Client: The target is a DUF721 domain-containing protein from Comamonadaceae.

Target sequence: MKPRHQHQFSLLQASENNPSLAQLMARQKASSVRLQAIEGLIPPMLRPLVKGGPFEDGAWCLMLSNNTTAAKMRQLLPIFEEKLRACGLEVKSIRLKVNRQI

Starting nanobody, numbered sequentially along the chain: QVQLQESGGGLVQPGGSLRLSCTASESPATMLTVGWYRQISGKERELVARINMGSGNADYSDSVKGRFTITRDNTKNTVYLQMNSLKRGDTAVYYCNALFQEGSDYELIWGQGTQVTVSS

A model of the two together, with the target as the first chain:
Amino acid sequence: MKPRHQHQFSLLQASENNPSLAQLMARQKASSVRLQAIEGLIPPMLRPLVKGGPFEDGAWCLMLSNNTTAAKMRQLLPIFEEKLRACGLEVKSIRLKVNRQI
Amino acid sequence: QVQLQESGGGLVQPGGSLRLSCTASESPATMLTVGWYRQISGKERELVARINMGSGNADYSDSVKGRFTITRDNTKNTVYLQMNSLKRGDTAVYYCNALFQEGSDYELIWGQGTQVTVSS
Repeated sequence: MKPRHQHQFSLLQASENNPSLAQLMARQKASSVRLQAIEGLIPPMLRPLVKGGPFEDGAWCLMLSNNTTAAKMRQLLPIFEEKLRACGLEVKSIRLKVNRQI
Repeated sequence: QVQLQESGGGLVQPGGSLRLSCTASESPATMLTVGWYRQISGKERELVARINMGSGNADYSDSVKGRFTITRDNTKNTVYLQMNSLKRGDTAVYYCNALFQEGSDYELIWGQGTQVTVSS
């Protein structure tokens, strides 16, 4: 037998203890929408090597598998920014971050 | 984290001059390319001038050639846009952007913009 008030109080405390969970989910959605908008501009051979990273305060991160991919992708950054602006998905910055872990 | 600060906008009469500045905050990142763009009300943002920070080579849109000059000062991490012979059609919000490199990472960053108004 569980007291209803204790259970509700614990759920409220858990919600208050994770205020950033809602922010994380919103940032992830903002990132995936942006990646979806520019995905067609990425050469097909590079697409598997690119993952959406965080979007926070107008700064958008793309996670890349290696330096060679980053060097190719940096030349596309202006085209990505133009596409995002045309779709109403503005960014203040796009960061290409190489992640070699995995 | 690198930030860009534009300055030098304002109100000027036709035929006048303004000098815009775009300064990067201190950072281990290297500025590779800096561009000035403008957004005329009701239109899309368009390139005005761009400079390669290494070579100093600059490109200009046809609408500003001979009137605007982009220059660099690598010691101050600053790029200038000298705007001469200003016309009412040059009224816009002017933005700088810069491509940075730090190690294997790249970042394209936009400034917040500075208003230029050409009116009598």

Consultant: All structures and binding outcomes here are predictions from modeled complexes, not measurements.

Client: What does Y106I do in the binder's CDR3?

Consultant: It is predicted to bind far more weakly. Tyr106 lies against the target's Ala70, Arg74 and Leu96, and its backbone hydrogen bonds to that of Leu96. With isoleucine there is no reliable binding pose, perhaps because a short, branched side chain cannot cover the same surface.

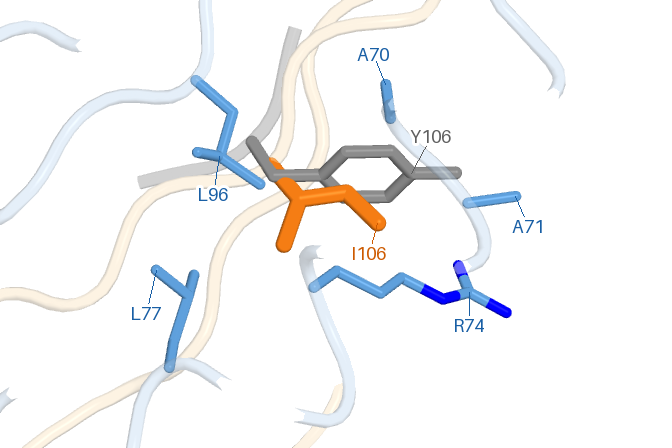
Y106I overlaid on the parent pose near target Ala70, Arg74 and Leu96, with the old side chain gray, the new one orange and target residues blue. Throughout, dashed lines are the polar contacts of just the one model drawn; a bond that most other predictions lack is treated as absent in the text.

Client: And L108D, two residues along?

Consultant: Predicted binding is greatly reduced. Leu108 touches target Leu77 and pairs backbones with target Ile94. The aspartate design has no convincing placement, plausibly because a charge is a poor partner for Leu77.

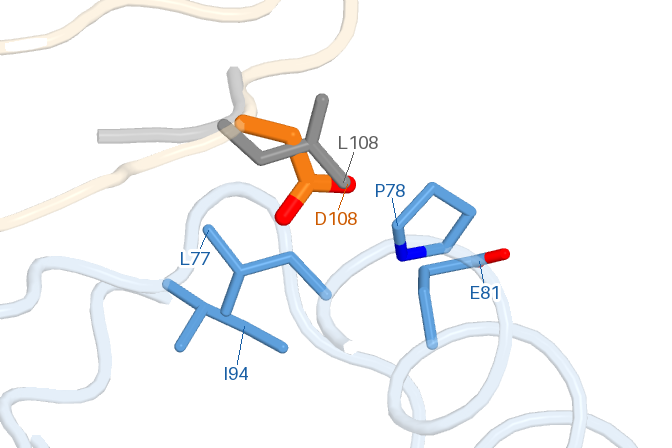
L108D overlaid on the parent pose near target Leu77, Glu81 and Ile94.

Client: How does Y106T fare?

Consultant: It is expected to be a much weaker binder, with no dependable pose. Threonine retains a hydroxyl but probably lacks the reach to span target Ala70, Arg74 and Leu96 as the ring does.

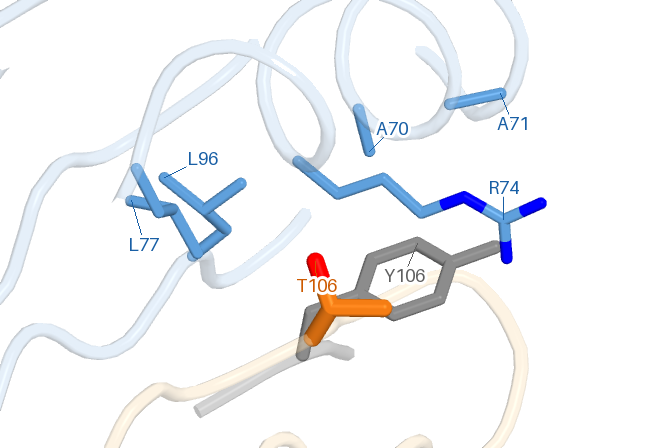
Y106T overlaid on the parent pose near target Ala70, Arg74 and Leu96.

Client: What about L32Q in CDR1?

Consultant: That substitution is predicted to be highly damaging. Leu32 only grazes target Arg74, and glutamine makes no lasting target contact. So small a contact does not explain the drop; the leucine may instead support the binder's own loops.

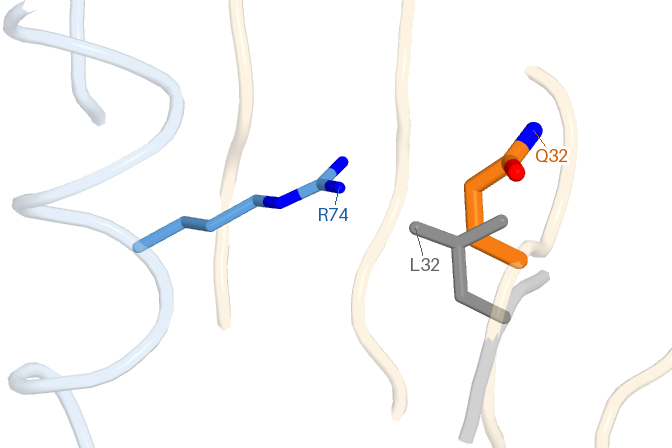
L32Q beside target Arg74.

Client: What happens with L108N?

Consultant: It is predicted to bind far worse, and its pose is uncertain. Asparagine is neutral, so charge alone cannot account for both results at 108. Losing leucine's hydrophobic contact with target Leu77 is the likelier common cause.

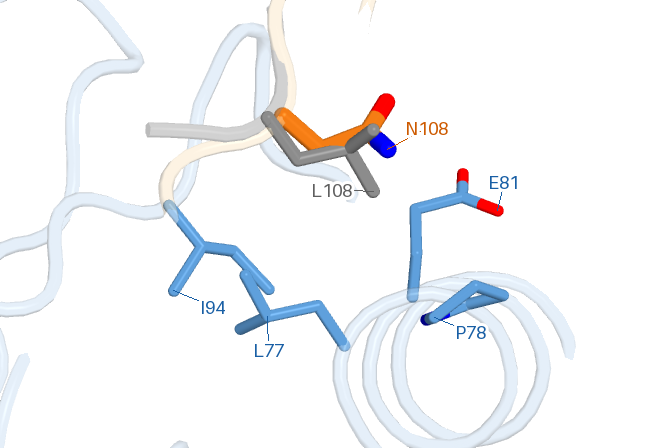
L108N overlaid on the parent pose near target Leu77, Glu81 and Ile94.

Client: Suppose Y106M, E107K and I109E come together in CDR3?

Consultant: Predicted binding is essentially unchanged, and the parent sequence stays. The binder sits differently, however, with Met106 against target Leu46, Thr68 and Thr69. In the parent, Glu107 forms a salt bridge with target Arg95 and a hydrogen bond with Ser93, which binder Ile109 also touches. Neither Lys107 nor Glu109 holds a target contact. This says little about whether methionine suits the original site.

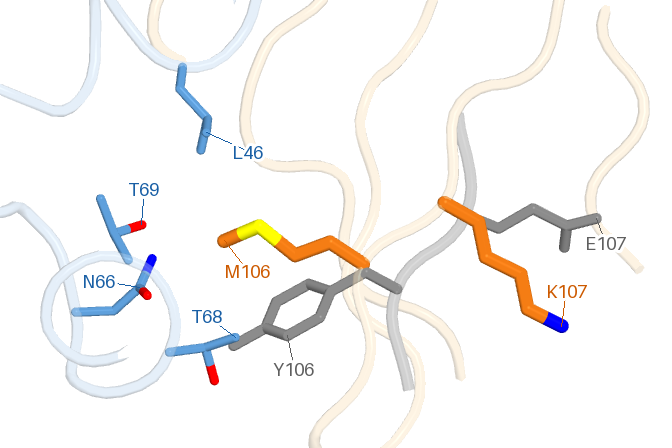
Y106M and E107K, with the parent overlaid on the new pose, near target Leu46, Thr68 and Thr69.

Client: And D105Y with Y106W and L108M?

Consultant: Predicted binding falls sharply, with no trustworthy pose. The design removes Asp105's salt bridge to target Arg95, enlarges the ring at 106 and replaces the leucine against target Leu77. Any of these could be responsible.

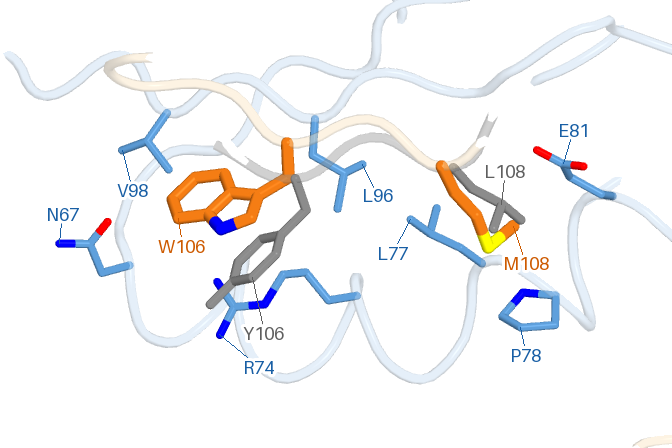
Y106W and L108M near target Arg74, Leu77, Glu81 and Leu96.

Client: What does L32G give?

Consultant: It is expected to be a far weaker binder, without a settled placement. Glycine gives up only a faint contact with target Arg74, but it also adds flexibility and removes bulk that may brace the loops.

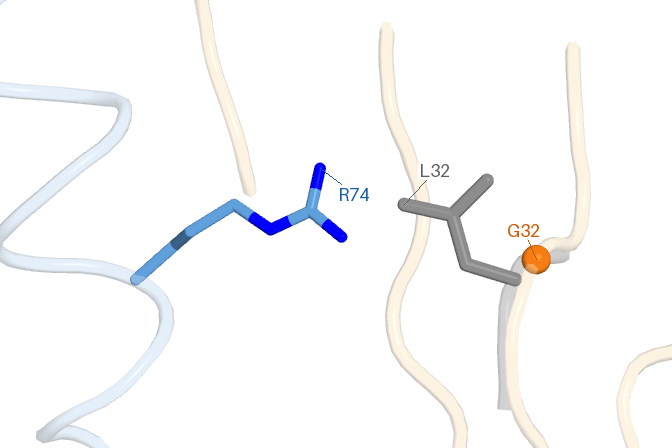
L32G beside target Arg74.

Client: How about Y106R?

Consultant: It is predicted to bind much more weakly, and no clear pose emerges. Arginine has length, but would bring a positive charge close to target Arg74 and probably match Ala70 and Leu96 poorly.

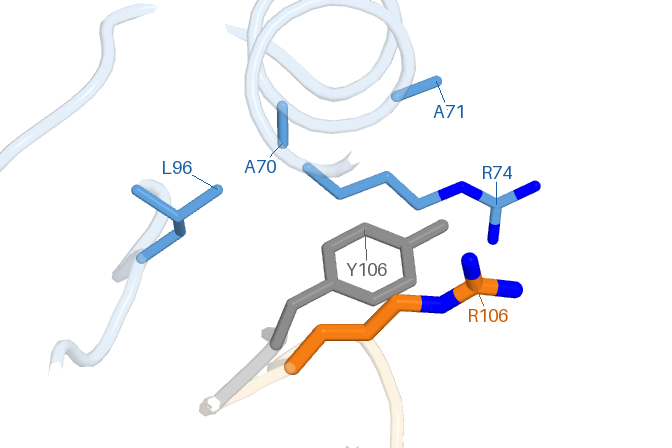
Y106R overlaid on the parent pose near target Ala70, Arg74 and Leu96.

Client: And the opposite charge, Y106E?

Consultant: This is predicted to be severely damaging, again with no reliable pose. Glutamate could in principle pair with target Arg74, but the site seems to favor a broad, nonpolar face over either charge.

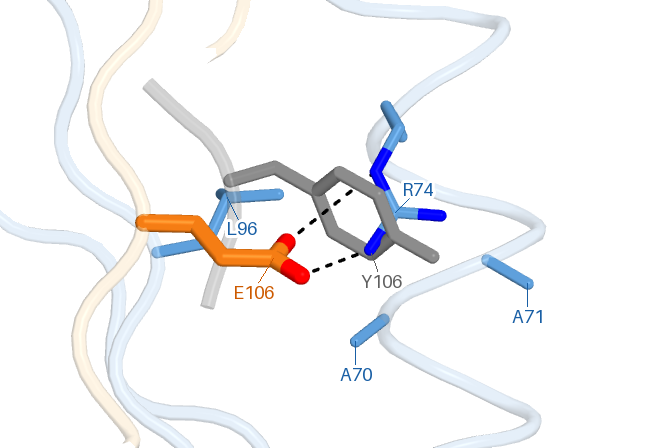
Y106E near target Ala70, Arg74 and Leu96.

Client: What is the outcome of E107I?

Consultant: Predicted binding is improved, and this becomes the parent sequence. Glu107's hydrogen bond to target Ser93 and salt bridge to Arg95 go, while Ile107 rests against Arg95. Binder Glu102 now forms a salt bridge with that arginine, and Asp105 gains packing on it, although Ser104 loses its hydrogen bond to target Asn67 and its packing on Val98. Isoleucine favors extended backbones and may suit the arginine's hydrocarbon stem, leaving its charge to other acids.

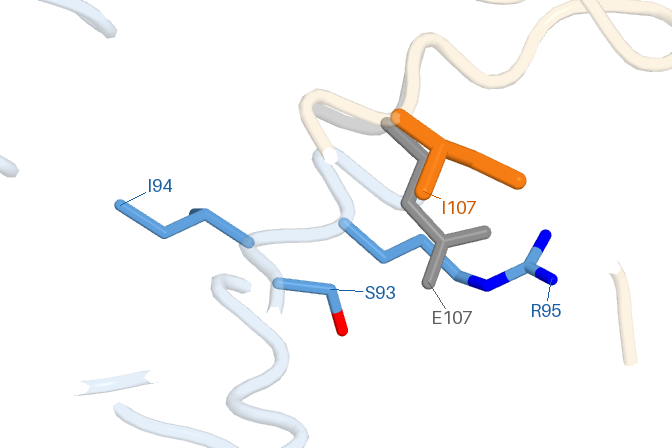
E107I near target Ser93, Ile94 and Arg95.

Client: On that parent, what about L32Y, S104W and D105I?

Consultant: The design is predicted to bind far worse and has no convincing pose. Leu32 and Ser104 only brush the target, whereas Asp105 lies along target Arg95, Leu96 and Lys97 and pairs with Arg95's charge. Losing that acid or adding two large rings could each matter.

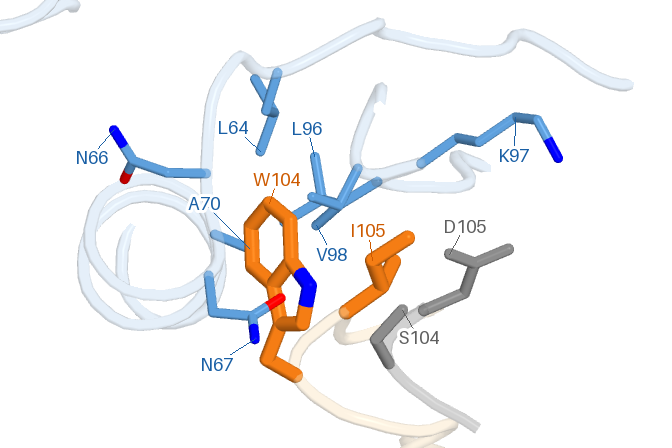
S104W and D105I overlaid on the parent pose near target Asn67, Leu96, Lys97 and Val98.

Client: What does Y106P do?

Consultant: Predicted binding is greatly reduced, leaving the pose unresolved. Proline removes the ring, whose hydroxyl in this parent hydrogen bonds to target Arg74. It also lacks an amide hydrogen, which may disrupt backbone pairing with target Leu96.

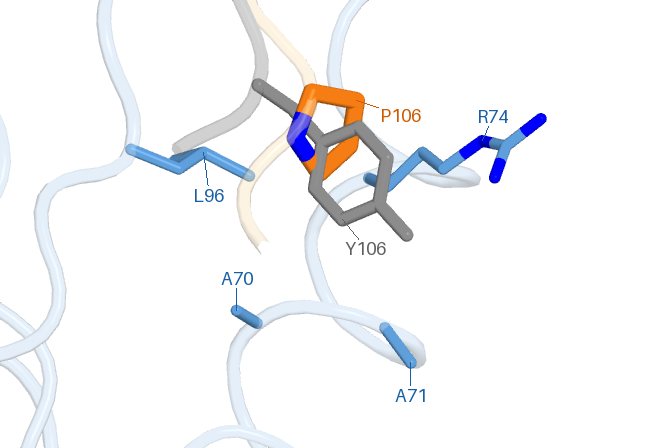
Y106P overlaid on the parent pose near target Ala70, Arg74 and Leu96.

Client: And D105A alone?

Consultant: It is expected to be a much weaker binder, with no dependable placement. Alanine cannot form the salt bridge to target Arg95 and offers less surface to Leu96 and Lys97. This isolates position 105 and suggests that its acid matters.

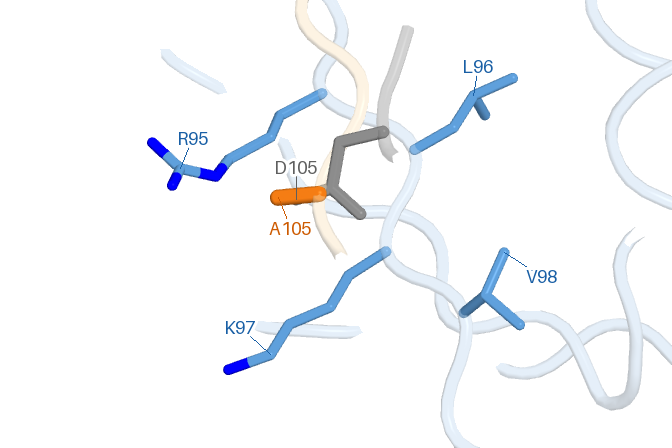
D105A near target Arg95, Leu96, Lys97 and Val98.

Client: How do F100L, S104E and Y106F fare together in CDR3?

Consultant: This design is predicted to bind more tightly, and all three are carried forward. Where serine made only glancing contacts, Glu104 packs against target Val98 and forms a salt bridge with target Arg100. Phe106 loses the hydrogen bond to Arg74 but keeps the ring contacts and backbone pairing, so the hydroxyl looks dispensable. Binder position 100 has no steady target contact before or after.

Elsewhere, binder Leu108 gains packing on target Glu81 and Trp110 a hydrogen bond to it, while framework Arg45 stops touching target Arg85. The new salt bridge is a plausible contributor, but no single substitution can be credited.

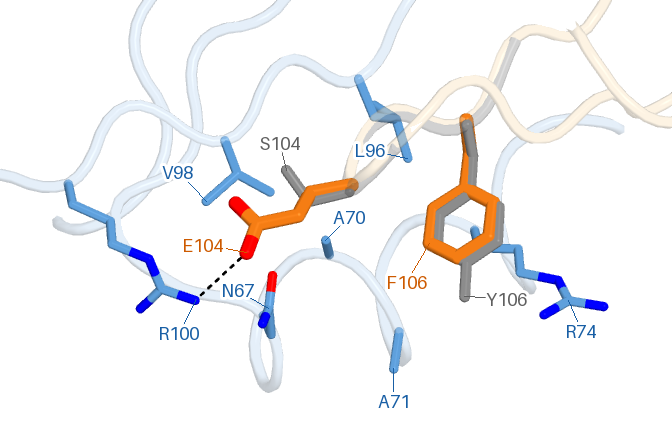
Y106F and S104E near target Ala70, Arg74, Leu96, Val98 and Arg100.

Client: What about L32P?

Consultant: It is predicted to bind far more weakly, with no clear pose. Leucine's marginal contact with target Arg74 again explains little. Proline restricts the backbone and, like glutamine and glycine, may fail to supply leucine's internal packing.

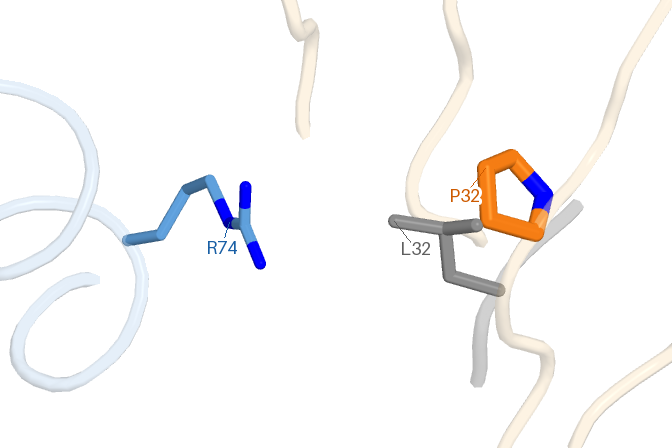
L32P beside target Arg74.

Client: And P28S, also in CDR1?

Consultant: It is predicted to be advantageous and joins the parent sequence. Neither proline nor serine keeps a contact with the target, so the contacts do not explain the gain. Serine might let the loop relax.

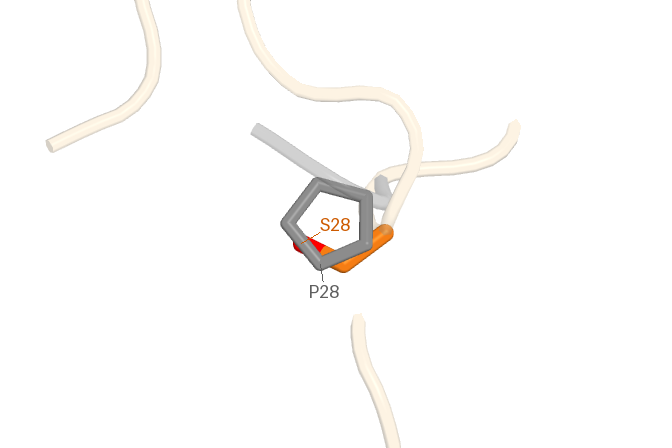
P28S, with no target residue close enough to be drawn.

Client: What happens with L32Q, E104I and L108G?

Consultant: Predicted binding is much reduced. Gln32 and Ile104 make no lasting target contacts, so the salt bridge to target Arg100 is gone. Gly108 keeps backbone pairing with target Ile94 but loses leucine's packing on Leu77 and Glu81. Binder Asn97 gains a hydrogen bond to Glu81, yet Asp105 loses contacts with target Leu96 and Val98, and Phe106 leaves Ala70. L32Q is already predicted to be damaging alone, so the other two cannot be judged separately.

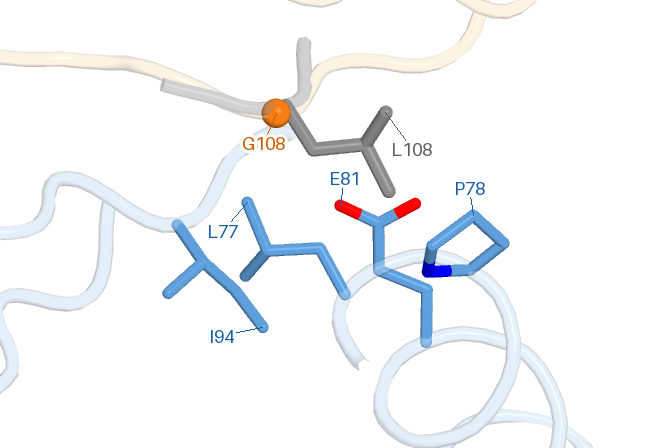
L108G near target Leu77, Glu81 and Ile94.

Client: Which design is best overall?

Consultant: The one carrying P28S, F100L, S104E, Y106F and E107I. It is predicted to bind far better than the starting nanobody, with a confidently modeled interface.

Final sequence: QVQLQESGGGLVQPGGSLRLSCTASESSATMLTVGWYRQISGKERELVARINMGSGNADYSDSVKGRFTITRDNTKNTVYLQMNSLKRGDTAVYYCNALLQEGEDFILIWGQGTQVTVSS

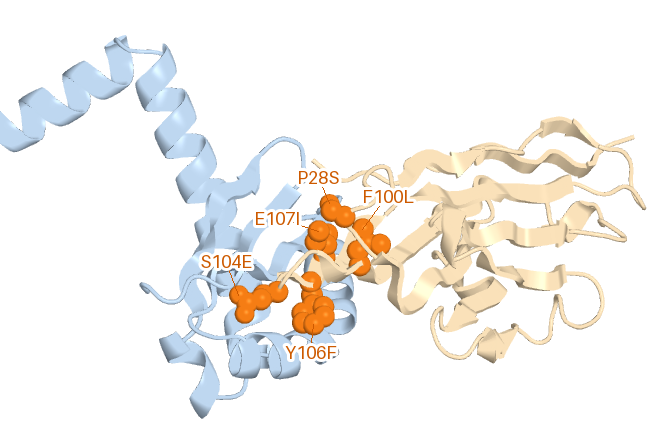
The final complex, with the target pale blue, the binder pale orange and side chains that differ from the start as orange spheres.

Client: So what does this target want from a binder?

Consultant: The predictions favor an extended CDR3 running along a target strand, with the backbones of binder residues 106, 108 and framework Trp110 bonded to target Leu96, Ile94 and Lys92. Toward the neighboring helices, they favor tyrosine or phenylalanine at 106 against Ala70 and Arg74, and leucine at 108 against Leu77 and Glu81, with Trp110 also engaging Glu81.

Acids meet the target's basic residues: Asp105 pairs with Arg95 and Lys97, Glu102 with Arg95, and Glu104 with Arg100, though that last pair's benefit is never isolated. At 107, isoleucine is preferred to glutamate. Leucine at 32 and serine at 28 are favored too, probably for indirect reasons.

The predictions argue against short, charged or proline residues at 106, polar residues at 108, removing the acid at 105, and replacing Leu32, however slight its contact with the target appears.